The target was a putative N,N'-diacetylchitobiose-specific phosphotransferase enzyme IIA component from bacteria. The site was a helical surface, with a hydrophobic middle bordered by polar and charged side chains, and the binder was a 117-residue nanobody.

Target sequence: MMSEVETAIFAIITSAGEARASLYEALEKARAGQMVESQQCMSQADMQLRTAHDVQTDLITRDLNGSLPMSLLLVHAQDQLMTTMSEQSLIEQMILLIRDMEVKRGK

Starting nanobody: EVQLVESGGGLVQPGRSLTLSCAASGFTLSDYPLGWYRQAPGKQRELVAAIIDGQTSYADSVKGRFTISRDNAKNSIYLQMNSLRPEDTALYYCAAVELLPFDSIYWGQGTQVTVSS

A model of the two together, with the target as the first chain:
Amino acid sequence: MMSEVETAIFAIITSAGEARASLYEALEKARAGQMVESQQCMSQADMQLRTAHDVQTDLITRDLNGSLPMSLLLVHAQDQLMTTMSEQSLIEQMILLIRDMEVKRGK
Amino acid sequence: EVQLVESGGGLVQPGRSLTLSCAASGFTLSDYPLGWYRQAPGKQRELVAAIIDGQTSYADSVKGRFTISRDNAKNSIYLQMNSLRPEDTALYYCAAVELLPFDSIYWGQGTQVTVSS
Repeated sequence: MMSEVETAIFAIITSAGEARASLYEALEKARAGQMVESQQCMSQADMQLRTAHDVQTDLITRDLNGSLPMSLLLVHAQDQLMTTMSEQSLIEQMILLIRDMEVKRGK
Repeated sequence: EVQLVESGGGLVQPGRSLTLSCAASGFTLSDYPLGWYRQAPGKQRELVAAIIDGQTSYADSVKGRFTISRDNAKNSIYLQMNSLRPEDTALYYCAAVELLPFDSIYWGQGTQVTVSS
């Protein structure tokens, strides 16, 4: 049975979704001036994305060997991971911009 | 209000069985990918079982011992845990995924399972 694929799908979706929530919380904390809490949220999101990426790496390895059946739900899981990783990069830059603007105003 | 509430945890001896349940309110479980996670102190959480569109899957560490199931009439999922080992000691919690362009993840707060002599 294809039980390992279903656990991989579920793990990617839940890890990416939890990471996405932490990323937007990090941005809200940064906008509120709570930079320590913001970094904690960013670190938690990074851990969760690394977990999801490890699962994705295992799937890619299996697909190269021709053992992985494709499904629309698997594609959905990959889309959630990739869009969340893109949002991580953008939110990192937004937090840096906020920090730069506060330093300039504080001067 | 959307909630997932776990129950059925406790202290059990090695080799015994325990059934966990997870009851949903505020949404209907039958349409969602569902799963059970566990987390032992100081360790990363581990997905132990999932059910997607009627297909069940398990982590290697629990295959043959644990069974995930769903009762749509009670809007609940279950984890039957047989042949319990000390390594199964963890906080067990359920999750449900509402599939959208950006998925919504619903988490329970967990129920403790302790396997000890």

Numbering ran sequentially along each chain, not by an antibody convention. Every structure and outcome here was a computed view of the interface, and none came from the lab.

In the starting model, target F10 sat among nanobody P33, Y37, L47, A50, A95 and V97. CDR2 lay against target S3, E6 and T7, while CDR3 reached across target I13 to L73, H76 and Q80. Framework R45 formed a salt bridge with target E18. Each step made one mutation in the best design so far, the reference, and was judged against it.

The first step was L100G in CDR3, after which the binder showed a gain in predicted affinity over the starting design. The leucine had only grazed target H76 and Q80, as did the glycine. Elsewhere, the backbone of nanobody D103 gained a hydrogen bond to target Q80, and nanobody R45 gained one to target Q48. Glycine may have let the loop settle more comfortably, at the price of a side chain that was doing little. This design became the reference.

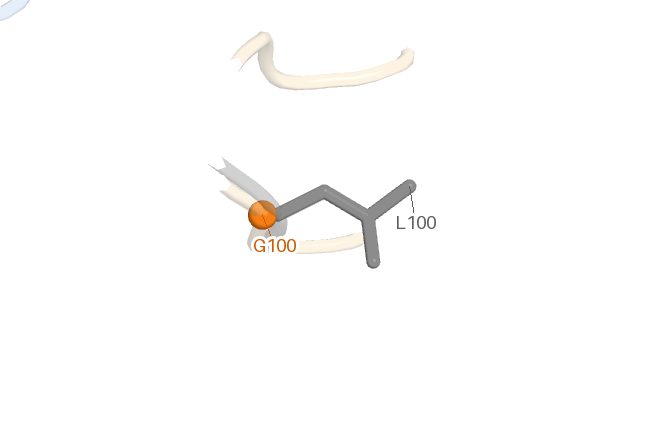
L100G, with the old side chain in gray and the new residue in orange; target residues, blue in close-ups, were too distant to be drawn here. Throughout, dashed lines are the polar contacts of just the one model drawn; a bond that most other predictions lack is treated as absent in the text.

Relative to the reference, D103Y in CDR3 made the nanobody a far poorer predicted binder. The aspartate had rested against target I13, H76 and Q80, hydrogen bonding to H76 through its side chain and to Q80 through its backbone. The tyrosine variant could not be placed reliably, so there were no new contacts to interpret. A bulky ring plausibly did not fit where a short carboxylate had, and D103 stayed.

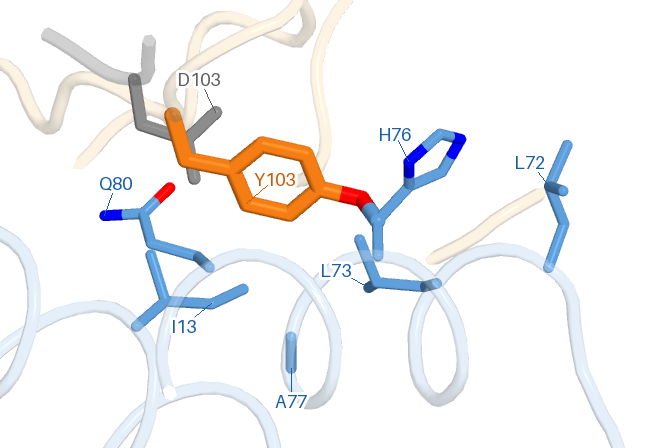
D103Y, with target residues including I13, L73, H76 and Q80.

S57G in CDR2 was expected to raise affinity for the target. The serine had leaned on target S3 and hydrogen bonded to the backbone of S3 and T7 and to the T7 side chain. Glycine gave all that up and merely brushed S3, E6 and T7, and the bond from nanobody R45 to target Q48 also disappeared. Lost contacts could not explain a gain, but even serine may have crowded this close approach to the helix. S57G was carried forward with L100G.

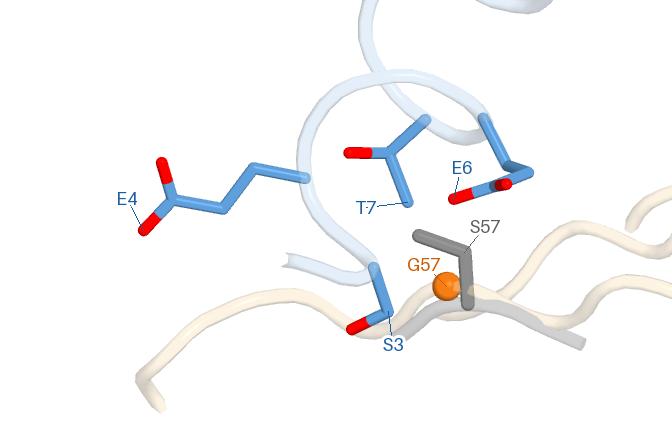
S57G, with target S3, E4, E6 and T7.

After G57Y at the same position, the binder showed a large loss in modelled affinity. The tyrosine lay against target M2, S3 and E6, and the backbone of nanobody Y58 gained a hydrogen bond to S3. However, nanobody L47, A50 and I52 lost their packing against target A11, T7 and I9, respectively. The ring seemed to have propped the surfaces apart, trading central contacts for peripheral ones. The reference kept its glycine.

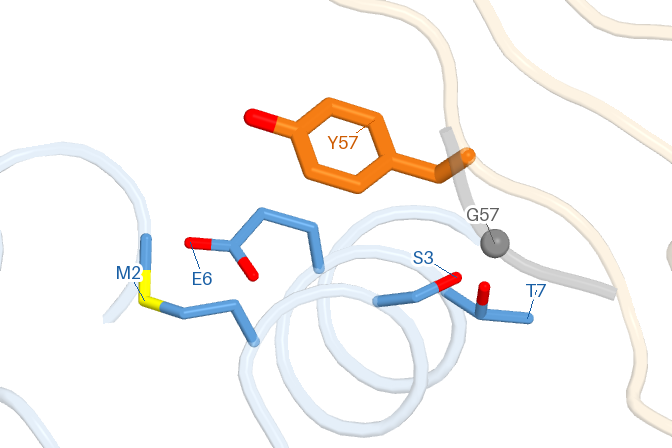
G57Y, with target M2, S3, E6 and T7.

Compared with the reference, V97M in CDR3 gave a much poorer binder in the prediction. Methionine contacted target F10 and I13 just as valine had, but nanobody I105 lost its contact with target G17. Being hydrophobic was apparently not enough: the longer, more flexible chain may have disturbed neighbors that fitted around the compact valine. The mutation was dropped.

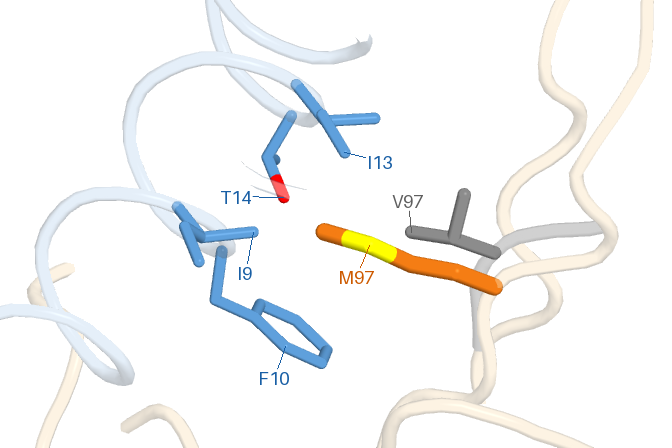
V97M, with target I9, F10, I13 and T14.

V97S, the next step, was expected to lower affinity. Serine made only glancing contact with target F10 and I13, so it probably left a gap and put a hydroxyl in nonpolar surroundings. Together with the methionine result, this suggested that both size and hydrophobicity mattered here. Valine remained.

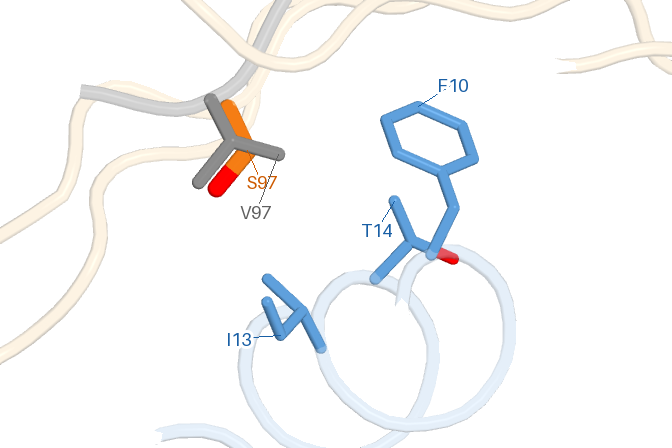
V97S, with target F10, I13 and T14.

After Q55S in CDR2, predicted affinity was about level with the reference. Both glutamine and serine rested against target E6, which suggested that this edge contact did not need the longer amide side chain. The reference was unchanged.

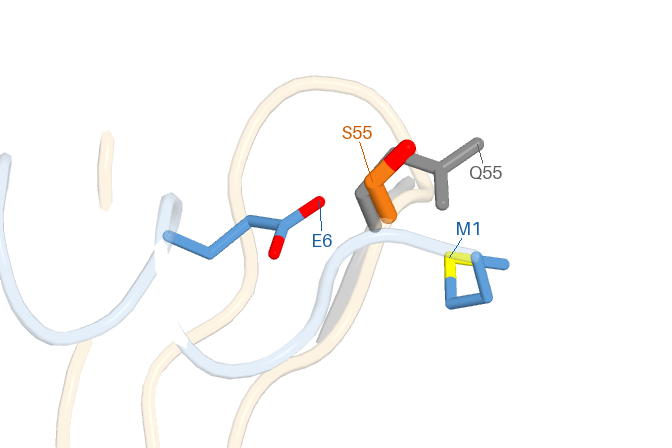
Q55S, with target M1 and E6.

Relative to the reference, D103S made the nanobody a far weaker modelled binder. Serine still hydrogen bonded to target H76, but lost the packing against I13, H76 and Q80 and the backbone bond to Q80. Nanobody P101 also lost its backbone bond to Q80, and nanobody W107 its packing against target T14. There were gains: nanobody R45 packed against target E18, and target E4 bonded to the nanobody's Y58 backbone and was no longer close to the like charge of nanobody D60. These evidently did not make up for the loosened CDR3, and aspartate was retained.

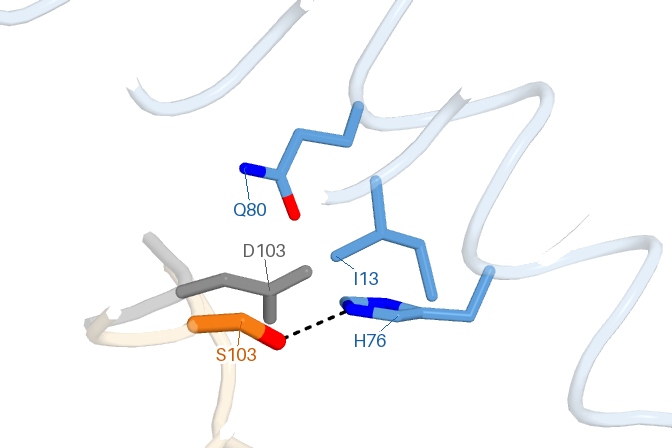
D103S, with target I13, H76 and Q80.

The more conservative D103N was expected to reduce affinity. Asparagine kept the contact with target I13 and the hydrogen bond to H76, which also gained a bond from the nanobody's G100 backbone. It lost the packing against H76 and Q80 and the backbone bond to Q80. Since asparagine is nearly the same shape as aspartate, the carboxylate's charge or its hydrogen bonding geometry probably mattered. This mutation was not kept.

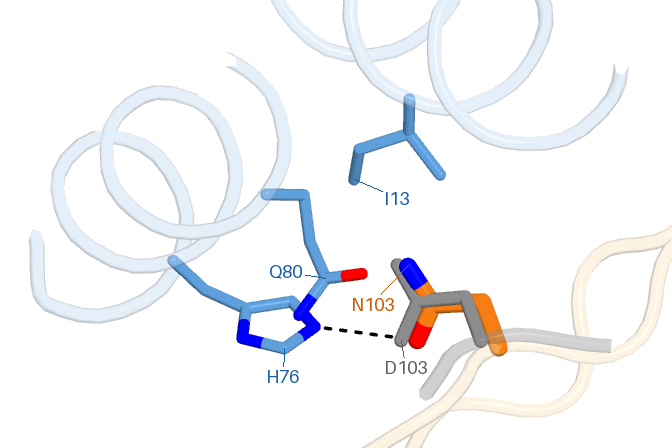
D103N, with target I13, H76 and Q80.

After Y58F in CDR2, the binder showed roughly the same computed affinity as the reference. Tyrosine had only skimmed target S3 and T7, while phenylalanine made a hydrogen bond to T7 through its backbone. The tyrosine hydroxyl appeared dispensable, but removing it brought no clear benefit, and the reference stood.

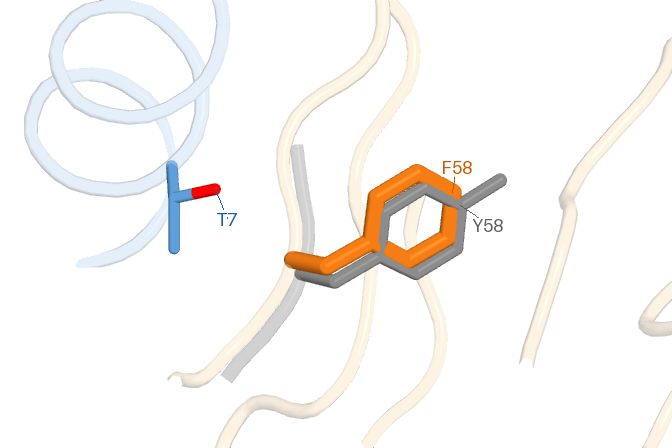
Y58F, with target T7.

Against the reference, Y32A in CDR1 made the nanobody a better predicted binder. Neither residue had a lasting contact with the target, so the effect was presumably indirect. Nanobody I52, D53 and L99 gained packing against target F10, L73 and H76, respectively, while nanobody D103 lost its contact with target I13. Removing the ring may have given the neighboring loops room to close on the helices. Y32A joined L100G and S57G in the reference.

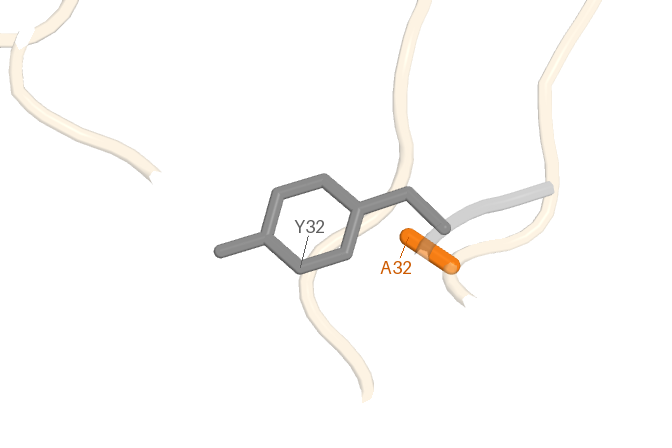
Y32A, with no target residue near enough to be drawn.

G35Y in CDR1 was expected to lower affinity sharply. The glycine had been just within reach of target F10, and with tyrosine the prediction settled on no trustworthy arrangement. Most likely the absence of a side chain provided space for F10, and a second ring competed for it. G35 stayed.

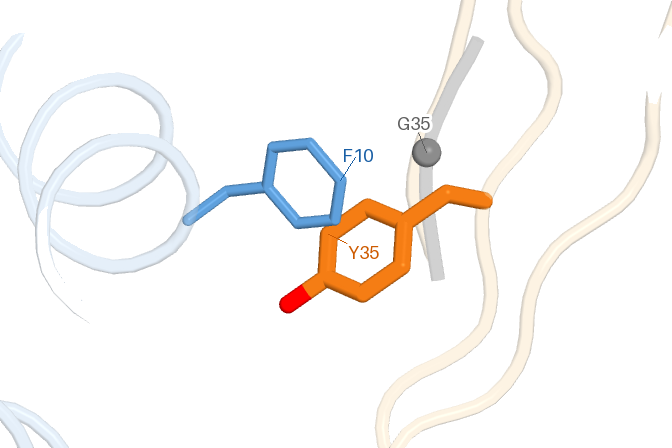
G35Y, with target F10.

After G57N in CDR2, the binder showed a large drop in predicted affinity. Much like the original serine, asparagine rested on target S3 and hydrogen bonded to its backbone and to T7. Meanwhile, the contacts of nanobody D53 with target L73 and of nanobody L99 with target H76 were lost. Serine, tyrosine and asparagine had each made more local contact than glycine and fared worse, which pointed to a lack of room. Glycine was retained.

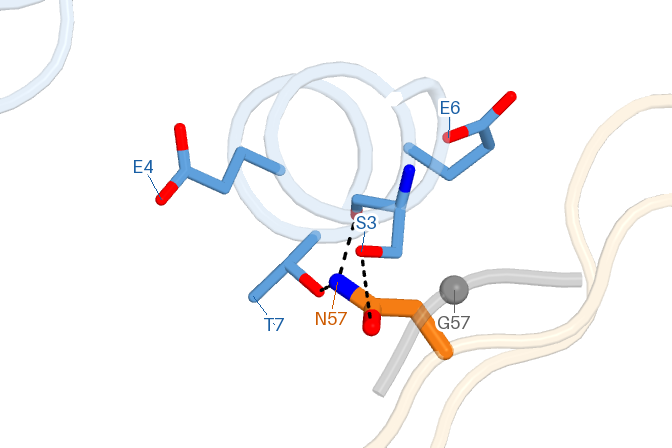
G57N, with target S3, E4, E6 and T7.

Relative to the reference, F102A in CDR3 gave an about equivalent binder in the model. Alanine still touched target R20, as phenylalanine had. An aromatic ring can interact favorably with arginine, but here it seemed to add little. The reference kept F102.

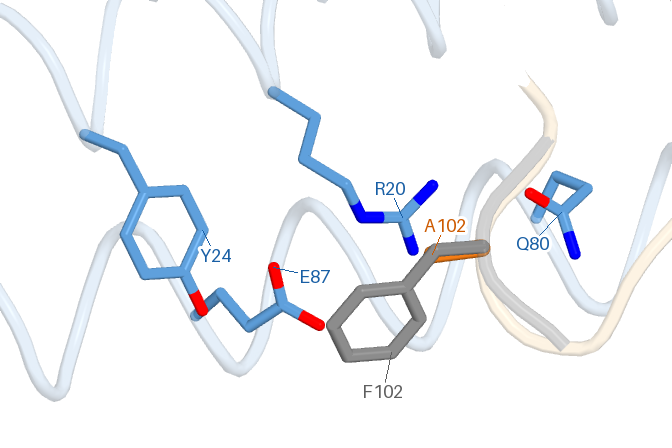
F102A, with target R20, Y24, Q80 and E87.

Y58D in CDR2 was expected to leave affinity essentially intact. Aspartate, like tyrosine, scarcely reached target S3 and T7, and a new hydrogen bond between nanobody W107 and target E18 brought no evident advantage. Tolerance of both a ring and a short acid implied that this side chain did little at the interface. The mutation was not carried forward.

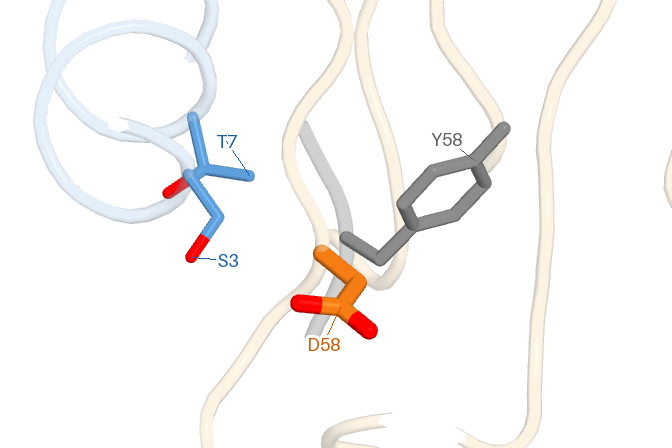
Y58D, with target S3 and T7.

After D103S, this time in the reference containing Y32A, the binder again showed a large loss in predicted affinity. Serine hydrogen bonded to both target H76 and Q80, yet packed against neither. The backbone bonds from nanobody positions 101 and 103 to Q80 were lost, along with the contact between nanobody L99 and H76. Side-chain hydrogen bonds alone apparently could not seat the loop as aspartate did, so D103 remained.

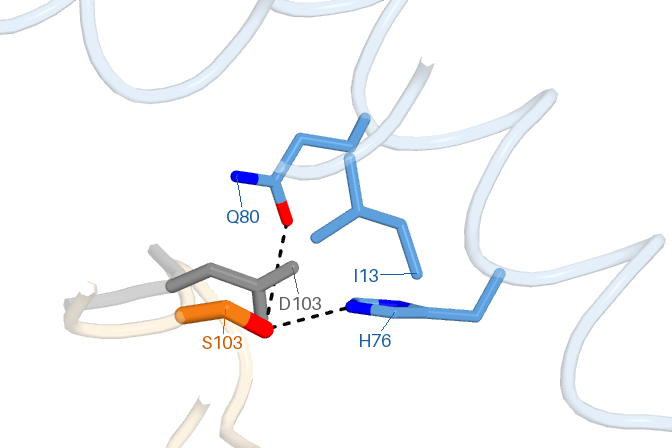
D103S in the Y32A background, with target I13, H76 and Q80.

The best design of the series carried Y32A, S57G and L100G. It ranked far above the start in predicted binding, and its interface was modelled with moderate confidence.

Final nanobody: EVQLVESGGGLVQPGRSLTLSCAASGFTLSDAPLGWYRQAPGKQRELVAAIIDGQTGYADSVKGRFTISRDNAKNSIYLQMNSLRPEDTALYYCAAVELGPFDSIYWGQGTQVTVSS

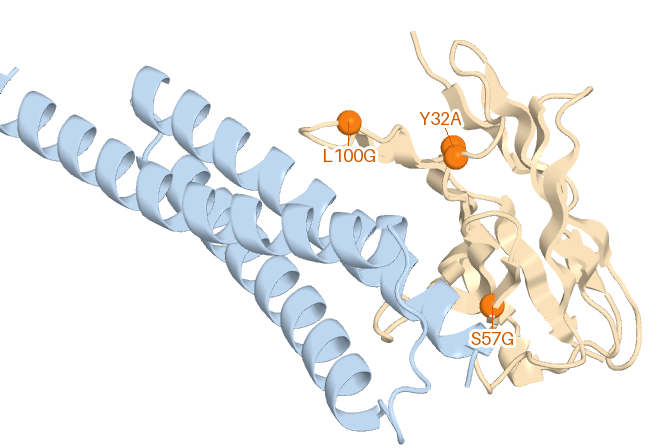
The whole final complex, with the target in pale blue, the nanobody in pale orange and the side chains that differed from the start as orange spheres.

Overall, the predictions favored a snug, largely hydrophobic cradle around target F10 and I13. Within it, they preferred a compact valine at nanobody position 97 to a longer or polar residue, and glycine at 35 to tyrosine. Nanobody P33, Y37, L47, A50, I52, A95 and I105 completed that surface, flanked by the hydrogen bond from Y37 to target T14 and the salt bridge from R45 to target E18, although none of these was varied. At target H76 and Q80, the predictions favored aspartate at nanobody position 103 over the smaller, bulkier and similarly shaped neutral replacements tried.

Nanobody positions 55, 58 and 102 tolerated their substitutions, whereas small residues were favored at three others: glycine at 57 and 100, and alanine at 32. The changes to avoid, by these predictions, were added bulk beside target F10, loss of the nanobody's D103 carboxylate, and a side chain at position 57, even one that offered extra hydrogen bonds.